Target: nucleoid-associated protein YbaB, from Mycobacteriaceae.

Target sequence: MTGPAQHPSGASPNPKPDHAANFDNLGDAEKVKFVRNETAGALAHLDKLLRDLDDIGAGIDDPDGLVSLSLGFDGHLIEIHIADAIGQVMTNIDLENRLNGLFAAGTEGITEMREEFWKHAAEDSE

Starting minibinder: SFNLKAALEETFSRLKAGGSKILLLLFKSEAERLFGLYKDIGDEKNAKISENMIKKAEKEIAKL

The predicted pose of the binder on its target:
Amino acid sequence: MTGPAQHPSGASPNPKPDHAANFDNLGDAEKVKFVRNETAGALAHLDKLLRDLDDIGAGIDDPDGLVSLSLGFDGHLIEIHIADAIGQVMTNIDLENRLNGLFAAGTEGITEMREEFWKHAAEDSE
Amino acid sequence: SFNLKAALEETFSRLKAGGSKILLLLFKSEAERLFGLYKDIGDEKNAKISENMIKKAEKEIAKL
């Protein structure tokens, strides 16, 4: 049986602050208030995760400073800058290769940041 | 009044875009907790919303 393994009779060294083990003993109005408070807490937790994810981003510049891009936490392109004189210094094929290289590096960096972020978020939730 | 569906769908969409199985598991855990709570107070509307989000998360986790 995989039912909720809630609140064994033995005391925990870290007792729950809201007496969640006693939910069934609450009156109906108190149950509704408890559920609304827990909903607000869950949404606040998820909102914090989203705000922390918004701080994840990668600005990637090529070594010459002629091309740069910025990616968001989801790998979405936020911004791209290409020098006005780019055609005087490289071919279209060279530019495409640089952009693809920058995008690949940025995507890899974003993936690593998301995994590190999750690792710390999971440790904090325990 | 708040809109649980809109809040959960926005969060899910952004976490899904990140492609992290672990973040989707965290989202699923919160949705499962809310589902149980809303079932316990007889709020079938919000319980169904929570259940639908659990199923969406499971579907995306299975792809990863």

All structures here are computed, and every effect on binding is an estimate that no experiment has tested.

Q: The starting binder is the first template, the design on which edits are made. Its Leu34, in helix 2, rests against target Thr39 and Ala42. What does p.Leu34Tyr do?

A: Predicted affinity decreases sharply, and the variant has no reliable modeled position on the target. The space that holds leucine is probably too tight for an aromatic ring. Leucine stays.

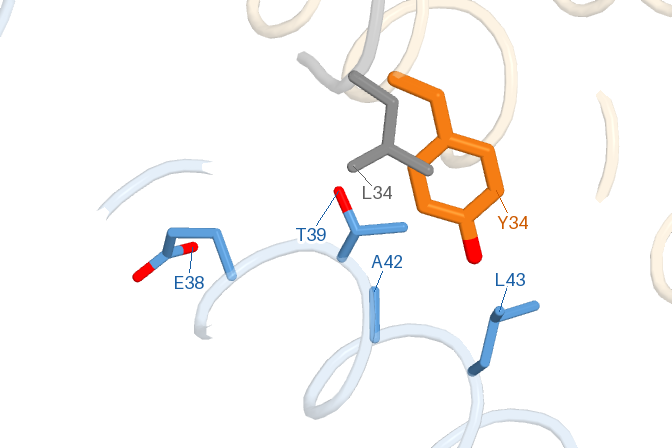
The p.Leu34Tyr edit, with the old side chain in gray, the new one in orange, and target Glu38, Thr39, Ala42 and Leu43 in blue. The close-ups each come from a single predicted structure, whose polar contacts are dashed; the text goes by what most predictions agree on, which may be fewer bonds.

Q: In helix 1, binder Arg14 lies against target Leu50 and Phe73 and forms a salt bridge with Asp54. How does p.Arg14Met fare?

A: It is predicted to bind worse, and its placement is uncertain. Methionine can mimic arginine's hydrocarbon stem but lacks its charge, which may explain the loss. The template keeps arginine.

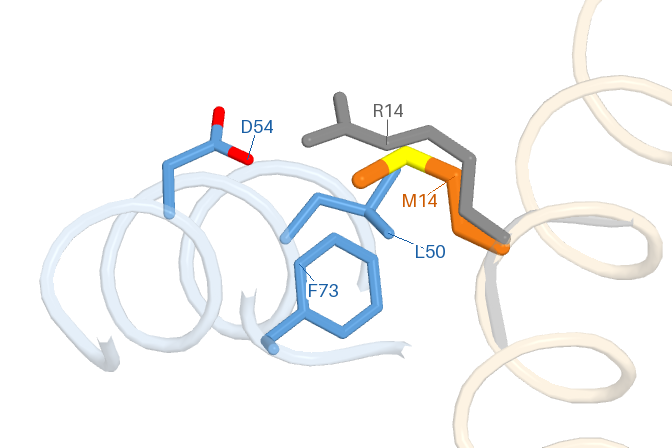
An overlay of p.Arg14Met beside target Leu50, Asp54 and Phe73.

Q: Binder Ser20, in a loop, only grazes target Trp118, while Ile22 in helix 2 leans on it. What comes of p.Ser20Asp + p.Ile22Asn?

A: Predicted affinity increases, and this variant becomes the template. Asp20 forms a salt bridge with target Arg114 and a hydrogen bond with Trp118. Asn22 still meets that tryptophan, and binder Leu23 gains contact with target Leu49. The new charge pair is a plausible cause, though neither edit is tested alone.

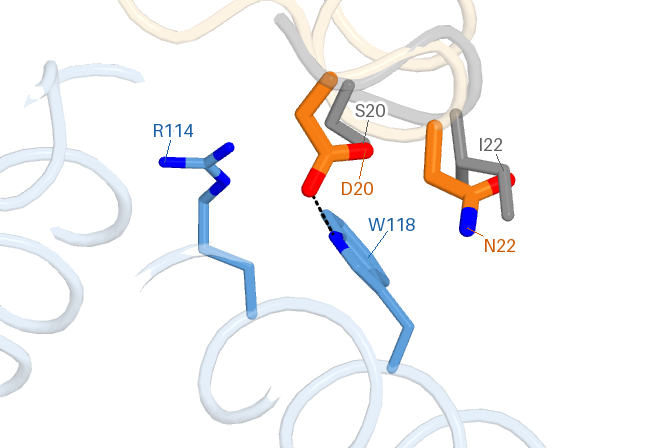
The edits p.Ser20Asp + p.Ile22Asn with target Arg114 and Trp118.

Q: Binder Asp20 now engages target Arg114 and Trp118, and Asp40 in helix 2 touches target Phe23. What about p.Asp20Trp + p.Asp40Thr?

A: The pair is predicted to impair binding severely and is dropped. The modeled complex is too uncertain to supply contacts. Replacing the acidic partner of target Arg114 with a bulky, neutral ring could be responsible, but the edit at position 40 may contribute.

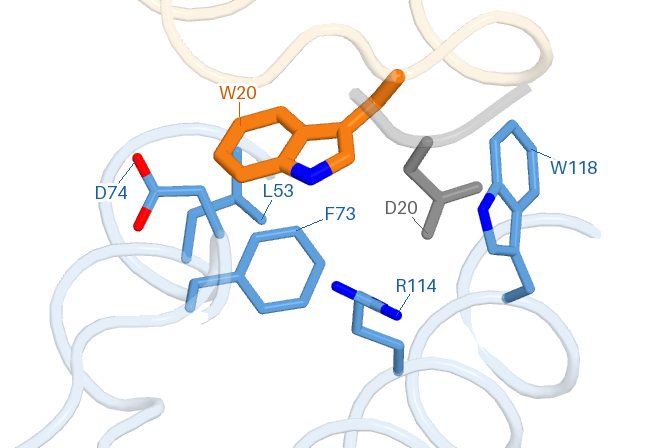
The p.Asp20Trp edit near target Phe73, Arg114 and Trp118.

Q: The binder's loop residue Phe2 sits on target Thr39 and Leu43, and its Leu37, in helix 2, on target Val35 and Glu38. How does p.Phe2Arg + p.Leu37Tyr compare?

A: Predicted affinity is about the same, so the template stands. Tyr37 keeps leucine's partners and adds target Phe34, while Arg2 merely brushes target Leu43. Elsewhere, binder Leu15 loses target Leu50, binder Glu30 loses target Ala42, and binder Asp20 loses its hydrogen bond to target Trp118. Gains and losses may cancel.

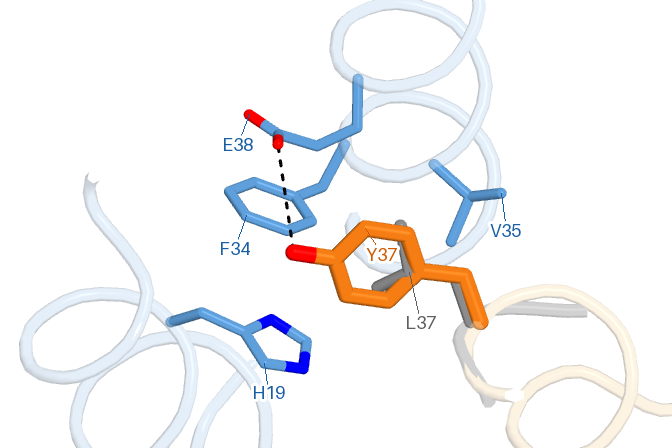
The p.Leu37Tyr edit among target His19, Phe34, Val35 and Glu38.

Q: What happens when p.Asp40Gly removes the helix 2 side chain that touches target Phe23?

A: The variant performs much like the template in silico and is not adopted. Gly40 makes no lasting contact with the target, suggesting that aspartate contributes little here. That also points toward position 20 in the earlier double edit with Thr40, without proving it.

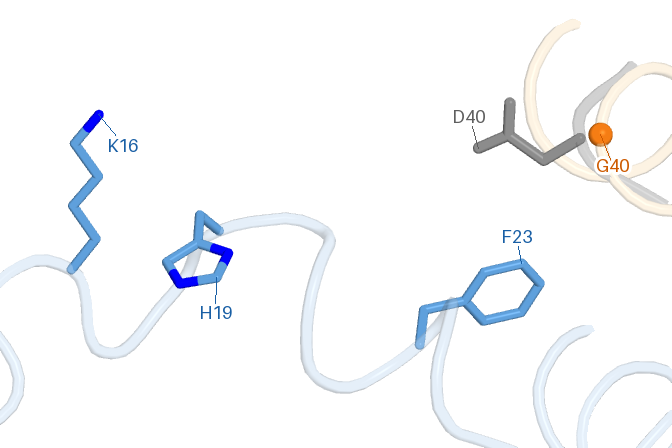
The p.Asp40Gly site with target Lys16, His19 and Phe23.

Q: Binder Ser1, at the tip of the chain, has no stable target partner, whereas Leu23 in helix 2 nestles among target Leu49, Leu53 and Trp118. What does p.Ser1Arg + p.Leu23Ile do?

A: Predicted binding hardly moves, and neither edit is kept. Arg1 also finds no partner, and Ile23 retains target Leu53 and Trp118 but loses Leu49. This hydrophobic patch seems to tolerate a differently branched side chain.

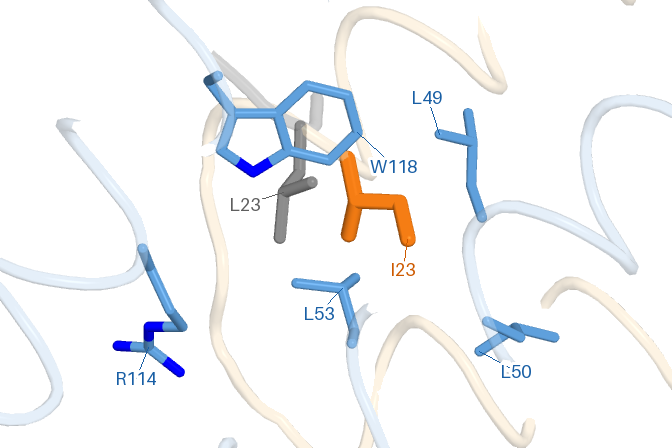
The p.Leu23Ile edit facing target Leu49, Leu53 and Trp118.

Q: Early in helix 2, binder Asn22 lies against target Trp118. How does p.Asn22His fare?

A: It is predicted to bind about equally well, so asparagine remains. Histidine touches the same tryptophan, and its ring apparently offers no advantage over the amide.

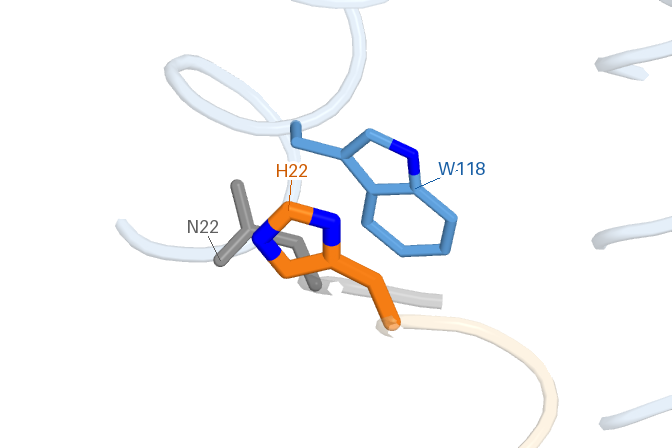
The p.Asn22His edit next to target Trp118.

Q: Binder Glu44 belongs to helix 3 and makes no consistent contact with the target. What is the effect of p.Glu44Asp?

A: Predicted affinity is essentially unchanged, and the template is retained. Asp44 likewise stays off the target. Shortening a side chain outside the interface while preserving its charge probably alters little that the target encounters.

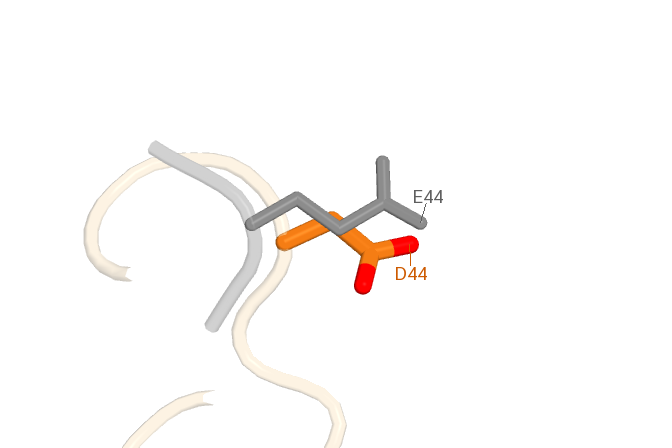
The p.Glu44Asp edit, with no target residue near enough to be drawn.

Q: Binder Gly18, in helix 1, hydrogen-bonds to target Arg114 through its backbone. What follows from p.Gly18Glu?

A: The variant roughly ties with the template in silico and is set aside. Glu18 reaches target Leu50 and Phe73 but brings its negative charge close to target Asp54. Binder Arg14 switches its salt bridge from target Asp54 to Asp47, and binder Leu23 loses target Leu49. Repulsion may offset the added packing.

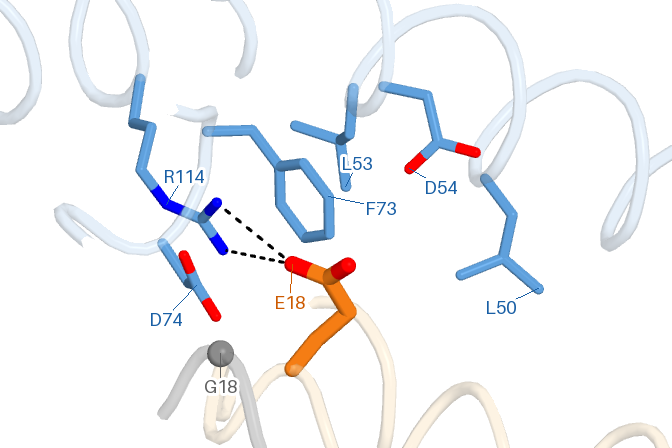
The p.Gly18Glu edit with target Leu50, Asp54, Phe73 and Arg114.

Q: In helix 2, binder Arg33 forms a salt bridge with target Glu38. How does p.Arg33Tyr compare?

A: There is no clear change in predicted affinity, and arginine stays. Tyr33 rests against target Glu38 and hydrogen-bonds to it, which may make up for the missing charge pair.

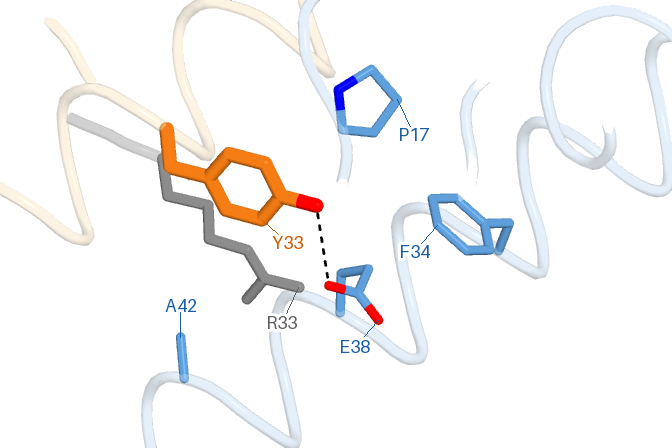
The p.Arg33Tyr edit near target Phe34, Glu38 and Ala42.

Q: Binder Leu23 contacts target Leu49, Leu53 and Trp118 from helix 2. What happens with the aromatic replacement p.Leu23Phe?

A: Predicted binding stays level, and the edit is not carried forward. The ring keeps those partners and adds target Phe117, while binder Leu15 picks up target Leu49. Leucine may already cover this patch well enough that extra contact brings little.

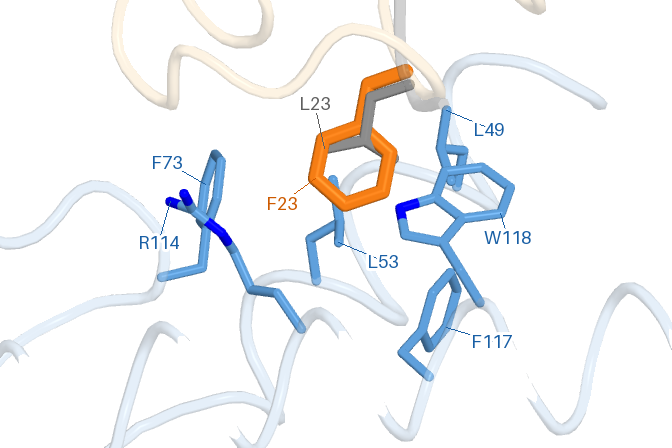
The p.Leu23Phe edit amid target Leu49, Leu53, Phe117 and Trp118.

Q: Binder Gly18 in helix 1 still offers just its backbone hydrogen bond to target Arg114. What does p.Gly18Lys do?

A: It is predicted to improve binding and enters the template. Lys18 lies along target Leu50, Leu53 and Phe73 and forms a salt bridge with Asp54. As with glutamate, binder Arg14 moves from target Asp54 to Asp47, and binder Leu23 loses target Leu49.

Because both replacements add packing and cause the same rearrangement, charge is the likeliest difference between them. With lysine, target Asp47 and Asp54 each have a positive partner.

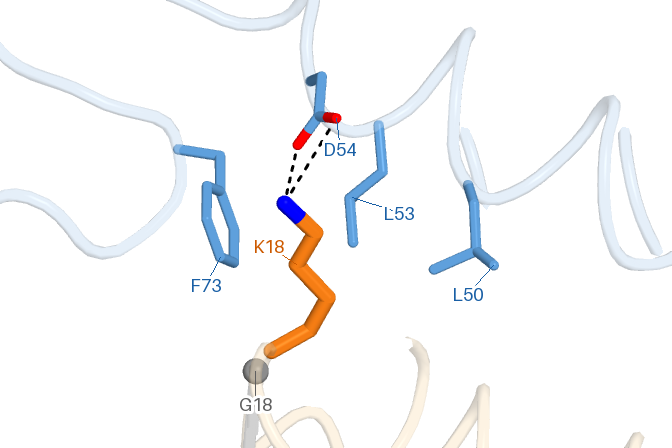
An overlay of p.Gly18Lys beside target Leu50, Leu53, Asp54 and Phe73.

Q: Nearby in helix 1, binder Leu15 touches target Leu50. How does p.Leu15Val fare?

A: The variant outperforms the template in silico and replaces it. Val15 maintains the contact, and binder Leu23 now reaches target Leu50 too. The smaller side chain may let the binder settle more snugly around that leucine.

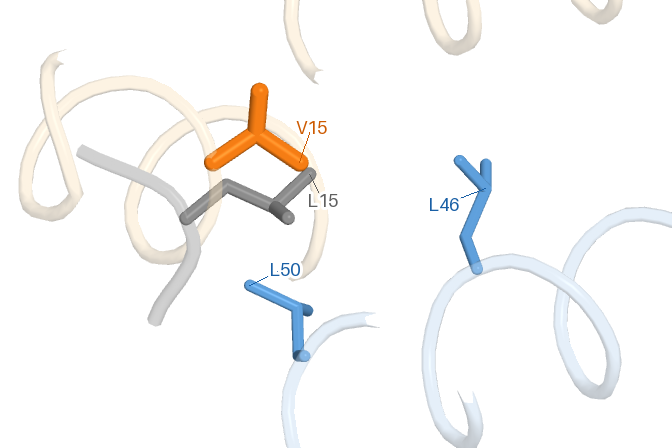
The p.Leu15Val edit with target Leu46 and Leu50.

Q: On helix 2, binder Arg33 pairs with target Glu38, while binder Gly36 has no regular target contact. What comes of p.Arg33Tyr + p.Gly36Ser?

A: Predicted affinity is similar, so both edits are left behind. Tyr33 again lies against target Glu38 with a hydrogen bond, and it also touches target Lys16. Ser36 does not engage the target. As before, tyrosine looks like an even trade for arginine.

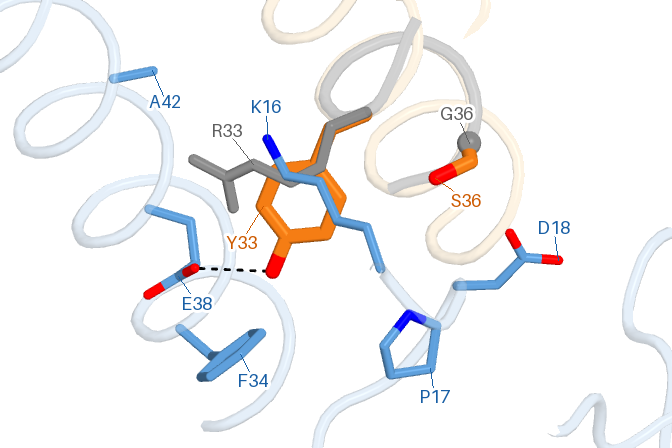
The edits p.Arg33Tyr + p.Gly36Ser near target Lys16, Phe34 and Glu38.

Q: The binder's loop residue Asp20 bonds with target Arg114 and Trp118, and its Leu26, in helix 2, fits against target His45, Leu46 and Leu49. What about p.Asp20Ser + p.Leu26Lys?

A: Predicted affinity is lower, and the template holds. Ser20 loses the salt bridge and hydrogen bond and only skims target Trp118, while Lys26 retains just target Leu49. Either the lost polar bonds or a charge on a largely hydrophobic surface could be to blame, and this variant cannot separate them.

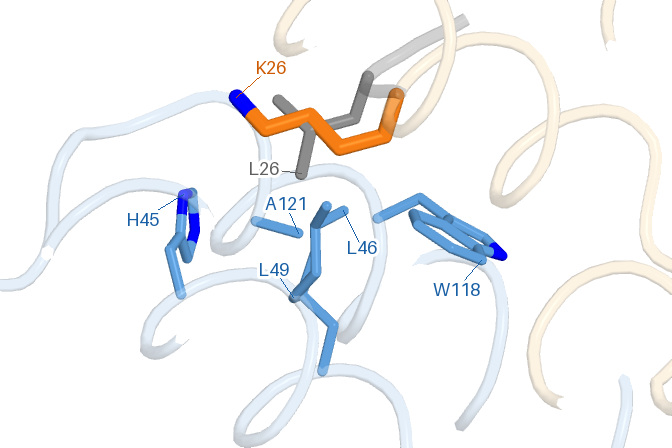
The p.Leu26Lys edit facing target His45, Leu46 and Leu49.

Q: Along helix 2, binder Arg33 has its salt bridge to target Glu38, and binder Tyr38 touches target Val35 and hydrogen-bonds to Thr39. How does p.Arg33Asn + p.Tyr38Met compare?

A: The variant is on a par with the template in silico and is not taken up. Asn33 scarcely reaches target Glu38, and Met38 keeps only the contact with target Val35. Both polar bonds seem dispensable, perhaps because water can satisfy the same target groups.

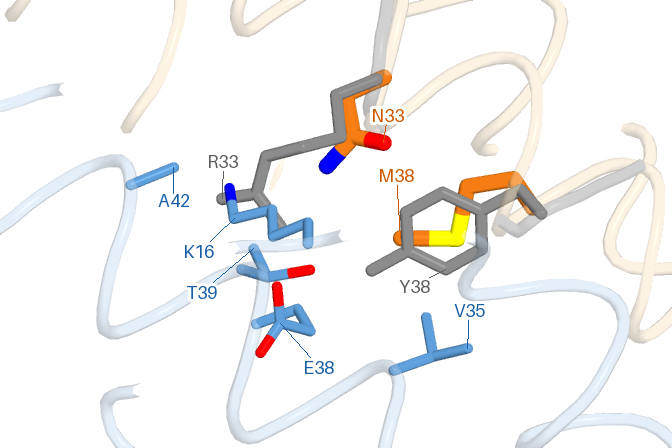
The edits p.Arg33Asn + p.Tyr38Met with target Val35, Glu38 and Thr39.

The best design of the series carries p.Leu15Val + p.Gly18Lys + p.Ser20Asp + p.Ile22Asn. Its predicted affinity is far higher than that of the starting binder, and its interface is modeled with confidence.

Final sequence: SFNLKAALEETFSRVKAKGDKNLLLLFKSEAERLFGLYKDIGDEKNAKISENMIKKAEKEIAKL

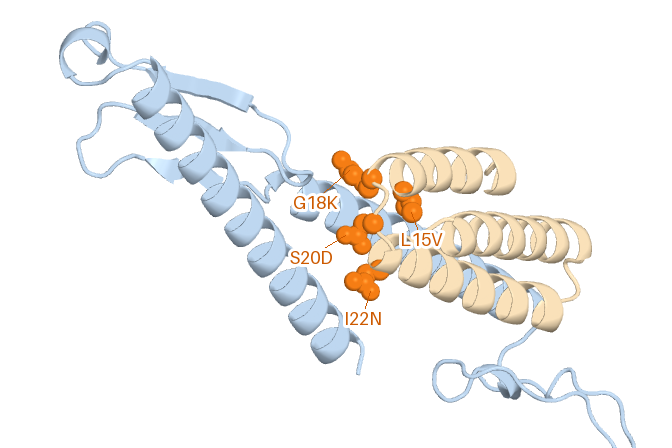
The whole final complex, with the target in pale blue, the binder in pale orange, and side chains that differ from the start as orange spheres.

Against YbaB, the predictions favor a hydrophobic strip with matched charges beside it. Binder Val15, Leu23, Leu26 and Phe27 cover target Leu46, Leu49, Leu50 and Leu53, and binder Leu34, Leu37 and Ile41 continue the strip past target Ala42, Thr39 and Val35. Valine is preferred to leucine at position 15, while position 23 accepts leucine, isoleucine or phenylalanine. Binder Phe27 and Ile41 are never varied, so their roles rest on modeled contacts alone.

The favored charges are positive at binder positions 14 and 18, facing target Asp47 and Asp54, and probably negative at position 20, facing target Arg114 and Trp118. Binder positions 22, 33, 38 and 44 look more permissive, and position 40 tolerates glycine.

The predictions argue against a bulky ring in place of binder Leu34 and against removing the charge of Arg14, and an acid at position 18 brings no gain. On the less direct evidence of paired edits, they also favor keeping aspartate at position 20 and a hydrophobic side chain at position 26.